# Shaping a minibinder against acetolactate synthase

## The starting design

The starting design is a 78-residue minibinder that lays its third strand alongside a strand of the target, acetolactate synthase from Rhodobacterales. None of these binders has been made or tested, so every structure and outcome is computed.

Target sequence, possibly a single domain of the enzyme: MHLSDVLLDNNPGELWVRFRFIAPKIGSDIGRIGYDVASVDMEHLCQTLAVTYVAKYELDAARVVISLSDRPIEFGRTSPDATQFFEAYRLEQSRCIWEGL

Starting binder: MKIEMQAKARPLPDGRQRVQARVTITDDEGESPVSYIAPISPAAKPGEAYEVQLPFVGRRTVRLVPEGPDEYRLELLD

Here is the predicted structure of the unmutated complex.
């Protein structure tokens, strides 16, 4: 699993900071990681990498969105057969609080 | 375009519902559907319409429709 990019997205009407990861195992036929297991990893990534990034660049993030994809895809484009998981949080005193979309 | 949504809810310690939605998007040709799982934060009142930011489709108005214990369908209203 590795970070592909970070997007500063204002389209929702407020700043959503999107951390996009490539995680091949979520789409694998063998040893596939499901959403419930991956959500633990996504929360950890928010609490560690996202909190640090937002603090470092002093971003006024209304939402942190963690996304996993089994393959590289361009933001905002559909890719048939791609597997994607999303989680969304708000930051409160450097803590990721589940909020959803 | 056809959007199908199924959801499961789990309670959070603060009394809110954590809703995990599987969203499937199919074009009019029915080929190569795109699916993902996303967190949906329902409105404070059950059955009330609310807005969500859906990946690939943008802002939509939805409503949770119960279909069993802890199982829901997300109904698109627009």

Binder Ile37 pairs the strands through backbone hydrogen bonds to target Gln84 and Phe86, while its neighbours Tyr36, Ala38 and Pro39 gather around that phenylalanine. To one side, binder Arg18 forms a salt bridge with target Glu87 and rests against target Trp98. To the other, binder Val34 and Phe56 meet the target loop carrying Thr78.

Each step changes the template, meaning the best design so far, and is compared with it.

## The paired strands and their flanks

Step 1. What does V34Y/F56E do?

Prediction: The variant is a far poorer predicted binder. In the template, Val34 touches target Thr78, and Phe56 lies across target Gly76, Arg77, Thr78 and Gln84. The variant cannot be placed reliably, so its contacts are unknown. Glutamate may be a poor substitute for a broad nonpolar ring, or tyrosine may crowd the space that valine fills.

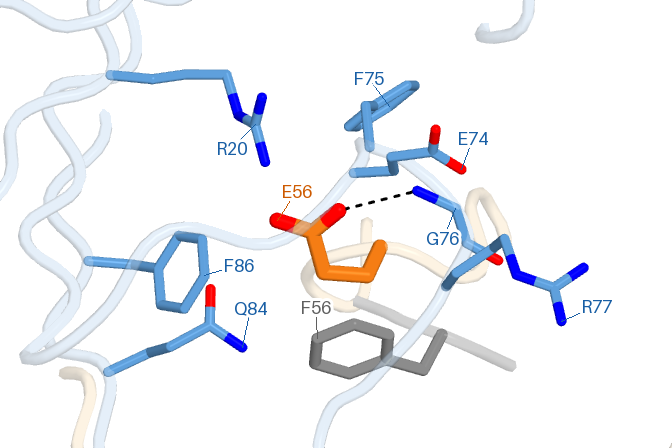
F56E near target Gly76, Arg77, Gln84 and Phe86, with the old side chain gray, the new one orange and target residues blue. Each close-up shows one of several predicted models, with close polar atoms joined by dashes; the text counts only contacts that most of the models share.

Step 2. How does R18H/S41F fare?

Prediction: The predicted effect is strongly negative. Arg18, on the binder's second strand, pairs with target Glu87, and binder Ser41 hydrogen-bonds to the backbone of target Glu99. Histidine is shorter and mostly uncharged, and phenylalanine has no hydroxyl. Losing those polar links could explain why no dependable binding position emerges.

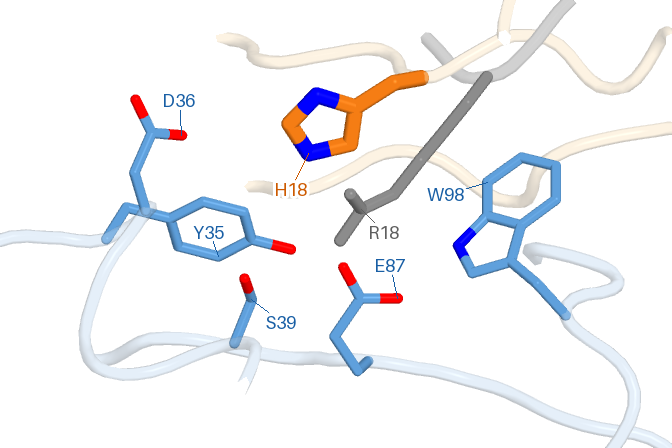
R18H overlaid on the template's pose, near target Glu87 and Trp98.

Step 3. What follows from R18L/I37Y/S41F?

Prediction: This is a much poorer predicted binder, with no settled placement. Leucine cannot keep the salt bridge to target Glu87, and binder position 41 again loses its hydroxyl. The template's Ile37 fits against target Tyr35 and Phe85, where a tyrosine may be too bulky.

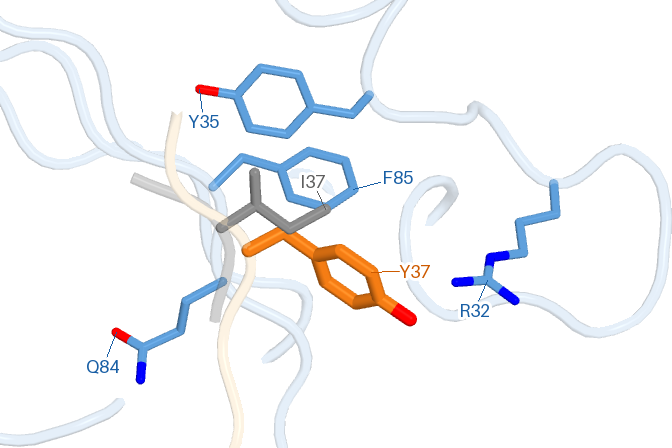
I37Y beside target Tyr35, Gln84 and Phe85.

Step 4. What happens with R18K/Y36A?

Prediction: The predicted effect is large and negative, and the modelled complex is uncertain. Lysine keeps the positive charge but lacks arginine's flat end group, which may suit target Glu87 and Trp98 together. Alanine removes the binder ring that covers target Gln84 and Phe86. Either loss could be responsible.

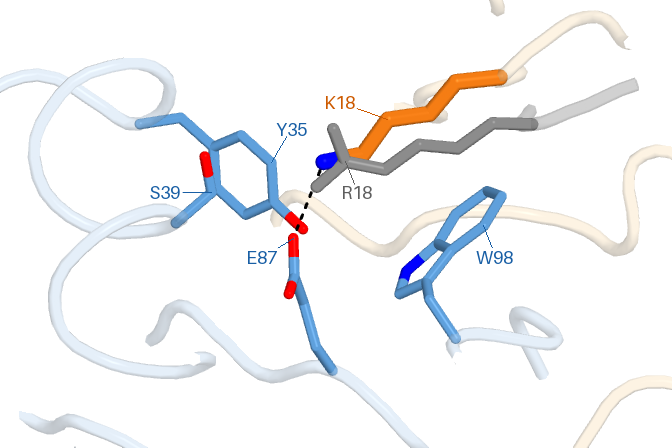
R18K among target Tyr35, Ser39, Glu87 and Trp98.

Step 5. What does A38I/P39S do in the third strand?

Prediction: The variant is a better predicted binder. Ile38 keeps alanine's contact with target Phe86 and also reaches target Leu101. Ser39 gives up much of proline's packing but retains contact with target Trp98 and the backbone pairing with target Leu101. It adds hydrogen bonds to target Glu87 and Trp98 and, through its backbone, to target Tyr35.

Elsewhere, binder Arg16 leaves target Trp98 and Glu99 and joins binder Arg18 in salt bridges to target Glu43. Binder Pro13 gains contact with target Val40, while binder Gln53 loses target Pro12. Fuller nonpolar packing beside a small hydrogen-bonding residue plausibly suits this mixed surface, though neither change is tested alone. Both enter the template.

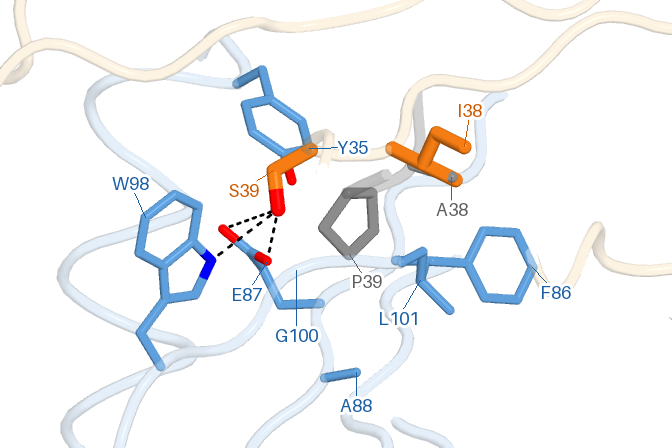
A38I/P39S with target Tyr35, Phe86, Glu87, Trp98 and Leu101.

## The rim of the interface

Step 6. How does P13R/P55I, in two binder loops, compare?

Prediction: It gives a far poorer predicted binder. In the template, Pro13 sits against target Asp36 and Val40, and Pro55 against target Phe86. The variant's position is too uncertain to reveal new contacts. Proline restricts the backbone, so the replacements may loosen loops that help position the binder.

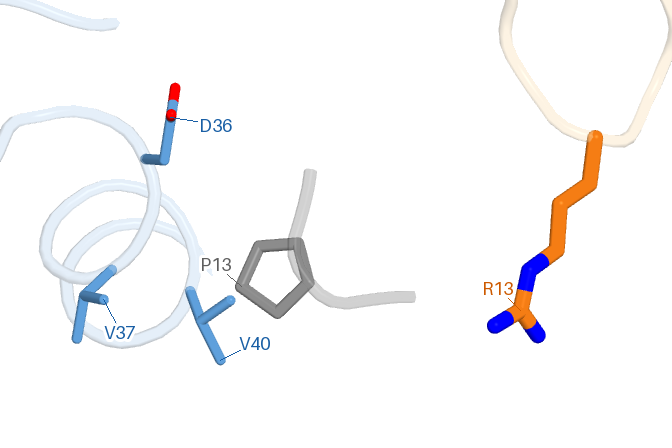
P13R superimposed on the template's pose, near target Asp36, Val37 and Val40.

Step 7. What comes of P33E/P42L?

Prediction: The predicted effect is positive. Binder position 33 only grazes target Pro80 with either residue, and Leu42 loses proline's steady contact with target Trp98 and Glu99. Those contacts do not explain the gain. However, binder Leu12, Arg16 and Ser41 now settle against target Trp98, while the links to target Val40 and Glu43 disappear. A rearrangement around the tryptophan may be what helps. Both changes carry forward.

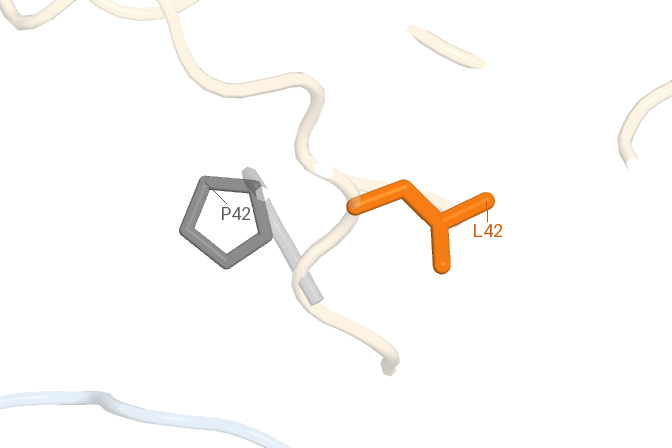
P42L, with the previous binder laid onto the new pose and no target residue near enough to draw.

## The centre of the sheet

Step 8. What is the effect of R18A/I37A?

Prediction: The result is a much poorer predicted binder. Ala37 preserves the strand pairing and still touches target Tyr35 and Phe85, although with a smaller side chain. Ala18 loses target Glu87 and Trp98 and merely brushes target Tyr35. Binder Arg16 takes over the salt bridge, but binder Leu12 and Ser41 slip off the tryptophan, and binder Gln20 leaves target Tyr35. Replacing the charge pair apparently cannot make up for the thinner packing.

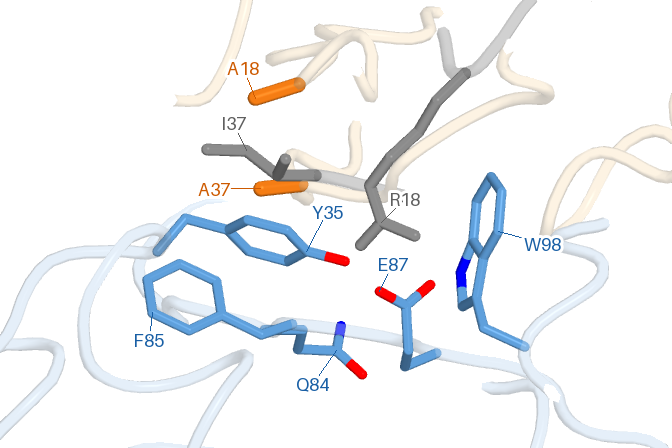
R18A/I37A facing target Tyr35, Phe85, Glu87 and Trp98.

Step 9. How does Y36I/I38S/S39L turn out?

Prediction: Its predicted effect is sharply negative, and no trustworthy arrangement appears. The template's Tyr36 and Ile38 both cover target Phe86, and their replacements offer less nonpolar surface. Leucine at binder position 39 puts bulk where serine hydrogen-bonds to target Glu87 and Trp98. The strand's polar and nonpolar pattern probably no longer matches the target's.

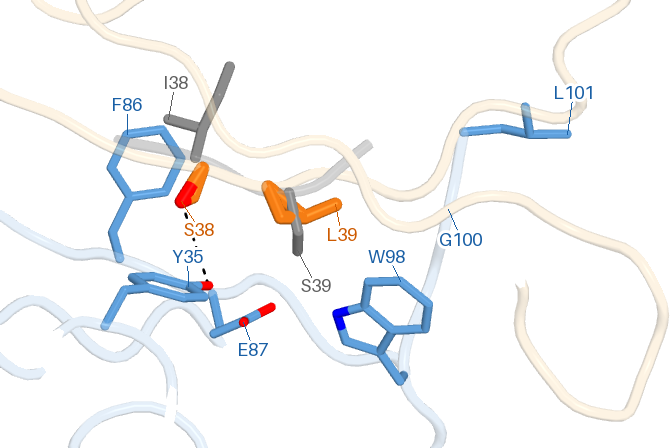
I38S/S39L near target Phe86, Glu87, Trp98 and Leu101.

## The outer loops and neighbouring strands

Step 10. What does Q17V/E31R/E33P bring?

Prediction: This design is a better predicted binder. Binder positions 17 and 31 make no lasting target contact before or after, and the restored Pro33 only skims target Pro80, as glutamate does. Binder Arg16 regains its hydrogen bond to the backbone of target Trp98. The changed residues' own contacts offer no explanation, though valine's preference for strands might steady the segment between binder Arg16 and Arg18. The variant becomes the template.

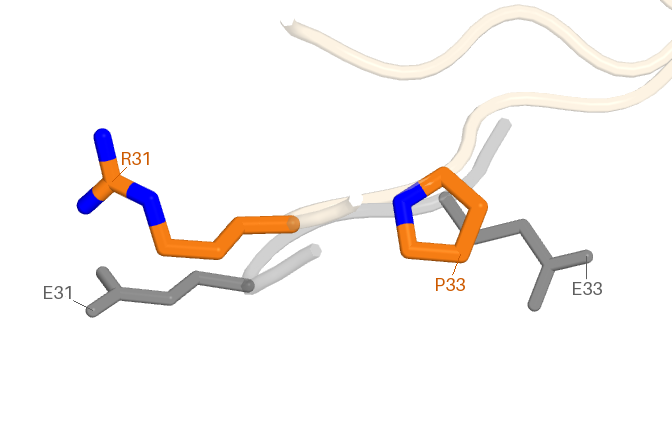
E31R/E33P, with no target residue close enough to show.

Step 11. Where does V34T/I38A lead?

Prediction: The predicted effect is negative. Thr34 keeps valine's contact with target Thr78 and adds a hydrogen bond to the backbone of target Ser79. Ala38 scarcely reaches target Phe86 and Leu101, which isoleucine covers. Binder Arg16 gains a salt bridge to target Glu99, and binder Ser39 trades a hydrogen bond to target Trp98 for one to target Tyr35. Lost nonpolar packing may outweigh the new polar links.

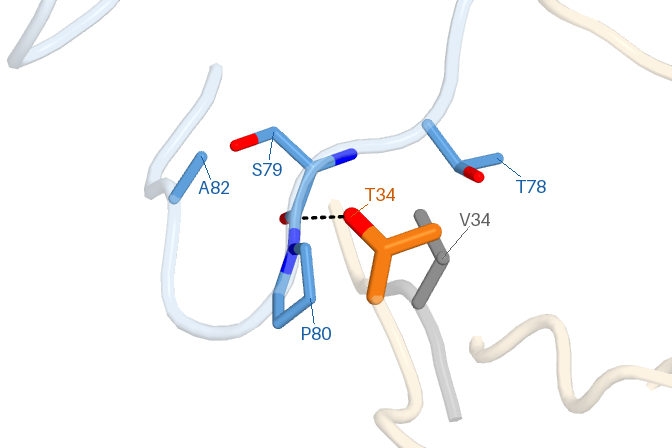
V34T beside target Thr78, Ser79, Pro80 and Ala82.

Step 12. What happens with K8D/R18Q/Q53N?

Prediction: The variant is a far poorer predicted binder, with an unresolved placement. Glutamine lacks the charge that binder Arg18 offers target Glu87. Binder Lys8 lies just within reach of target Asp36, which an aspartate could repel. Shortening binder Gln53 may also weaken its contact with target Trp16.

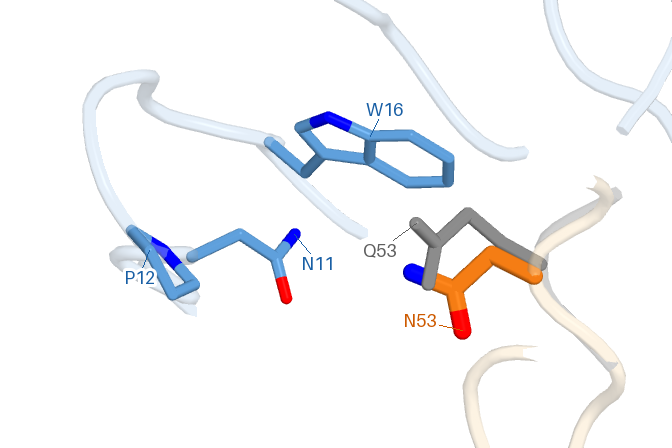
Q53N near target Asn11, Pro12 and Trp16.

Step 13. How does R18M/S35N/F56H compare?

Prediction: The predicted effect is heavily negative, and new contacts cannot be read with confidence. Methionine is long but cannot form the salt bridge with target Glu87. Histidine is smaller and more polar than binder Phe56, so it may fit less well between the target's Gly76–Thr78 loop and Phe86. Binder Ser35 has only glancing contact with target Ala82 and Gln84, leaving its role unclear.

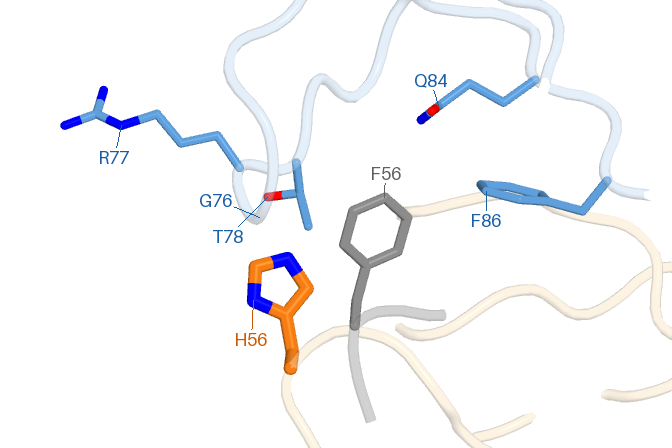
F56H overlaid on the template's pose, by target Gly76, Arg77, Thr78, Gln84 and Phe86.

## Around the target's tryptophans

Step 14. What does R18P/S41A do?

Prediction: It yields a much poorer predicted binder that finds no clear seat on the target. The template's Arg18 and Ser41 both lean on target Trp98. Proline removes the charge facing target Glu87 and, lacking a backbone amide hydrogen, may also disrupt the binder's second strand.

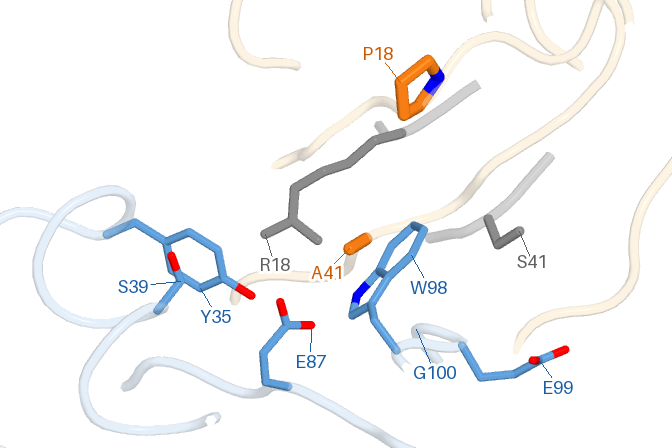
R18P/S41A placed on the template's pose, near target Glu87, Trp98 and Glu99.

Step 15. What results from V34A/Q53L?

Prediction: This is a poorer predicted binder. Ala34 still meets target Thr78, and Leu53 keeps glutamine's contact with target Trp16 while adding target Pro12. The contacts do not account for the decline. Alanine may support the binder's strand less well than valine.

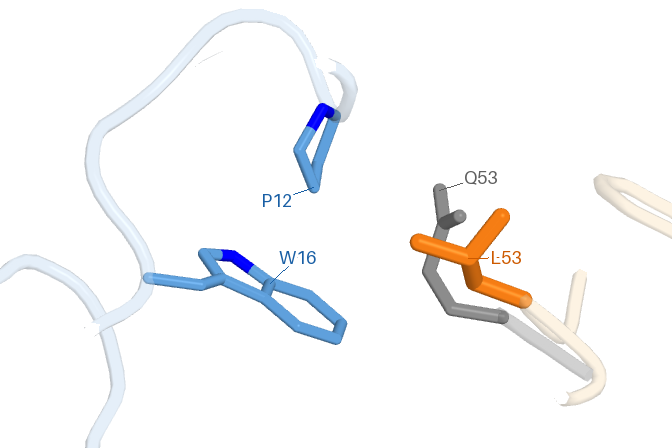
Q53L against target Pro12 and Trp16.

Step 16. How does R16L/I40V/E51D fare?

Prediction: The predicted effect is strongly negative. Leu16 loses arginine's packing against target Trp98 and its hydrogen bond to that residue's backbone. Val40 meets target Leu101 more firmly than isoleucine does, while Asp51 loses glutamate's faint contact there. Binder Ser39 gains a hydrogen bond to target Tyr35, and binder Phe56 leaves target Gln84. The loss of binder Arg16 is a plausible cause, but it is not isolated.

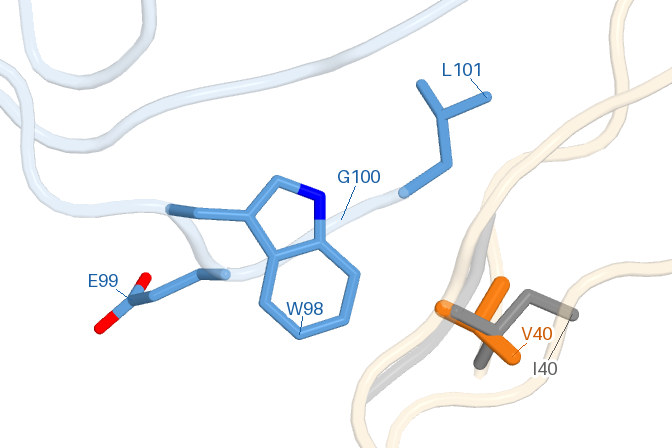
I40V beside target Trp98, Glu99, Gly100 and Leu101.

## The whole interface

The best design comes from step 10 and carries Q17V/E31R/A38I/P39S/P42L. It is a far better predicted binder than the start, with a confidently modelled interface.

Final binder: MKIEMQAKARPLPDGRVRVQARVTITDDEGRSPVSYIISISLAAKPGEAYEVQLPFVGRRTVRLVPEGPDEYRLELLD

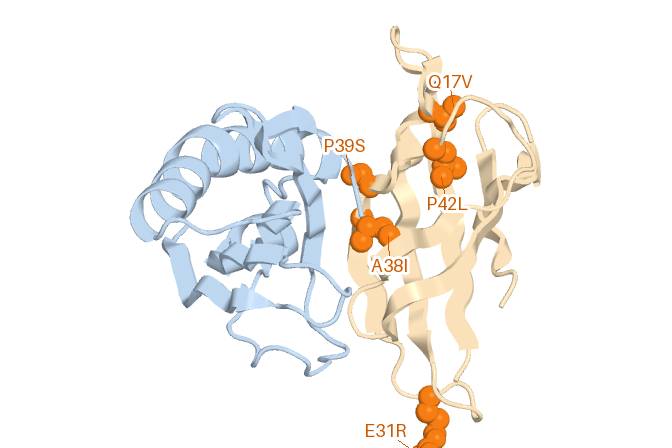
The final complex, with the target pale blue, the binder pale orange and side chains that differ from the start as orange spheres.

The predictions favor a binder strand paired with target Gln84 and Phe86, with binder Tyr36, Ile37 and Ile38 covering the nearby aromatic and nonpolar surface. Next to these, they favor a small polar Ser39 that hydrogen-bonds to target Glu87 and Trp98. Binder Arg18 supplies both charge for that glutamate and packing for that tryptophan, which binder Leu12, Arg16 and Ser41 help enclose. On the other flank, the binder's branched Val34 and aromatic Phe56 suit the loop around target Thr78.

The predictions argue against replacing binder Arg16 or Arg18, shrinking binder positions 36 to 38, or making binder position 56 polar. Added contacts do not necessarily repay such losses. Because every step combines changes, these preferences for individual positions remain inferences.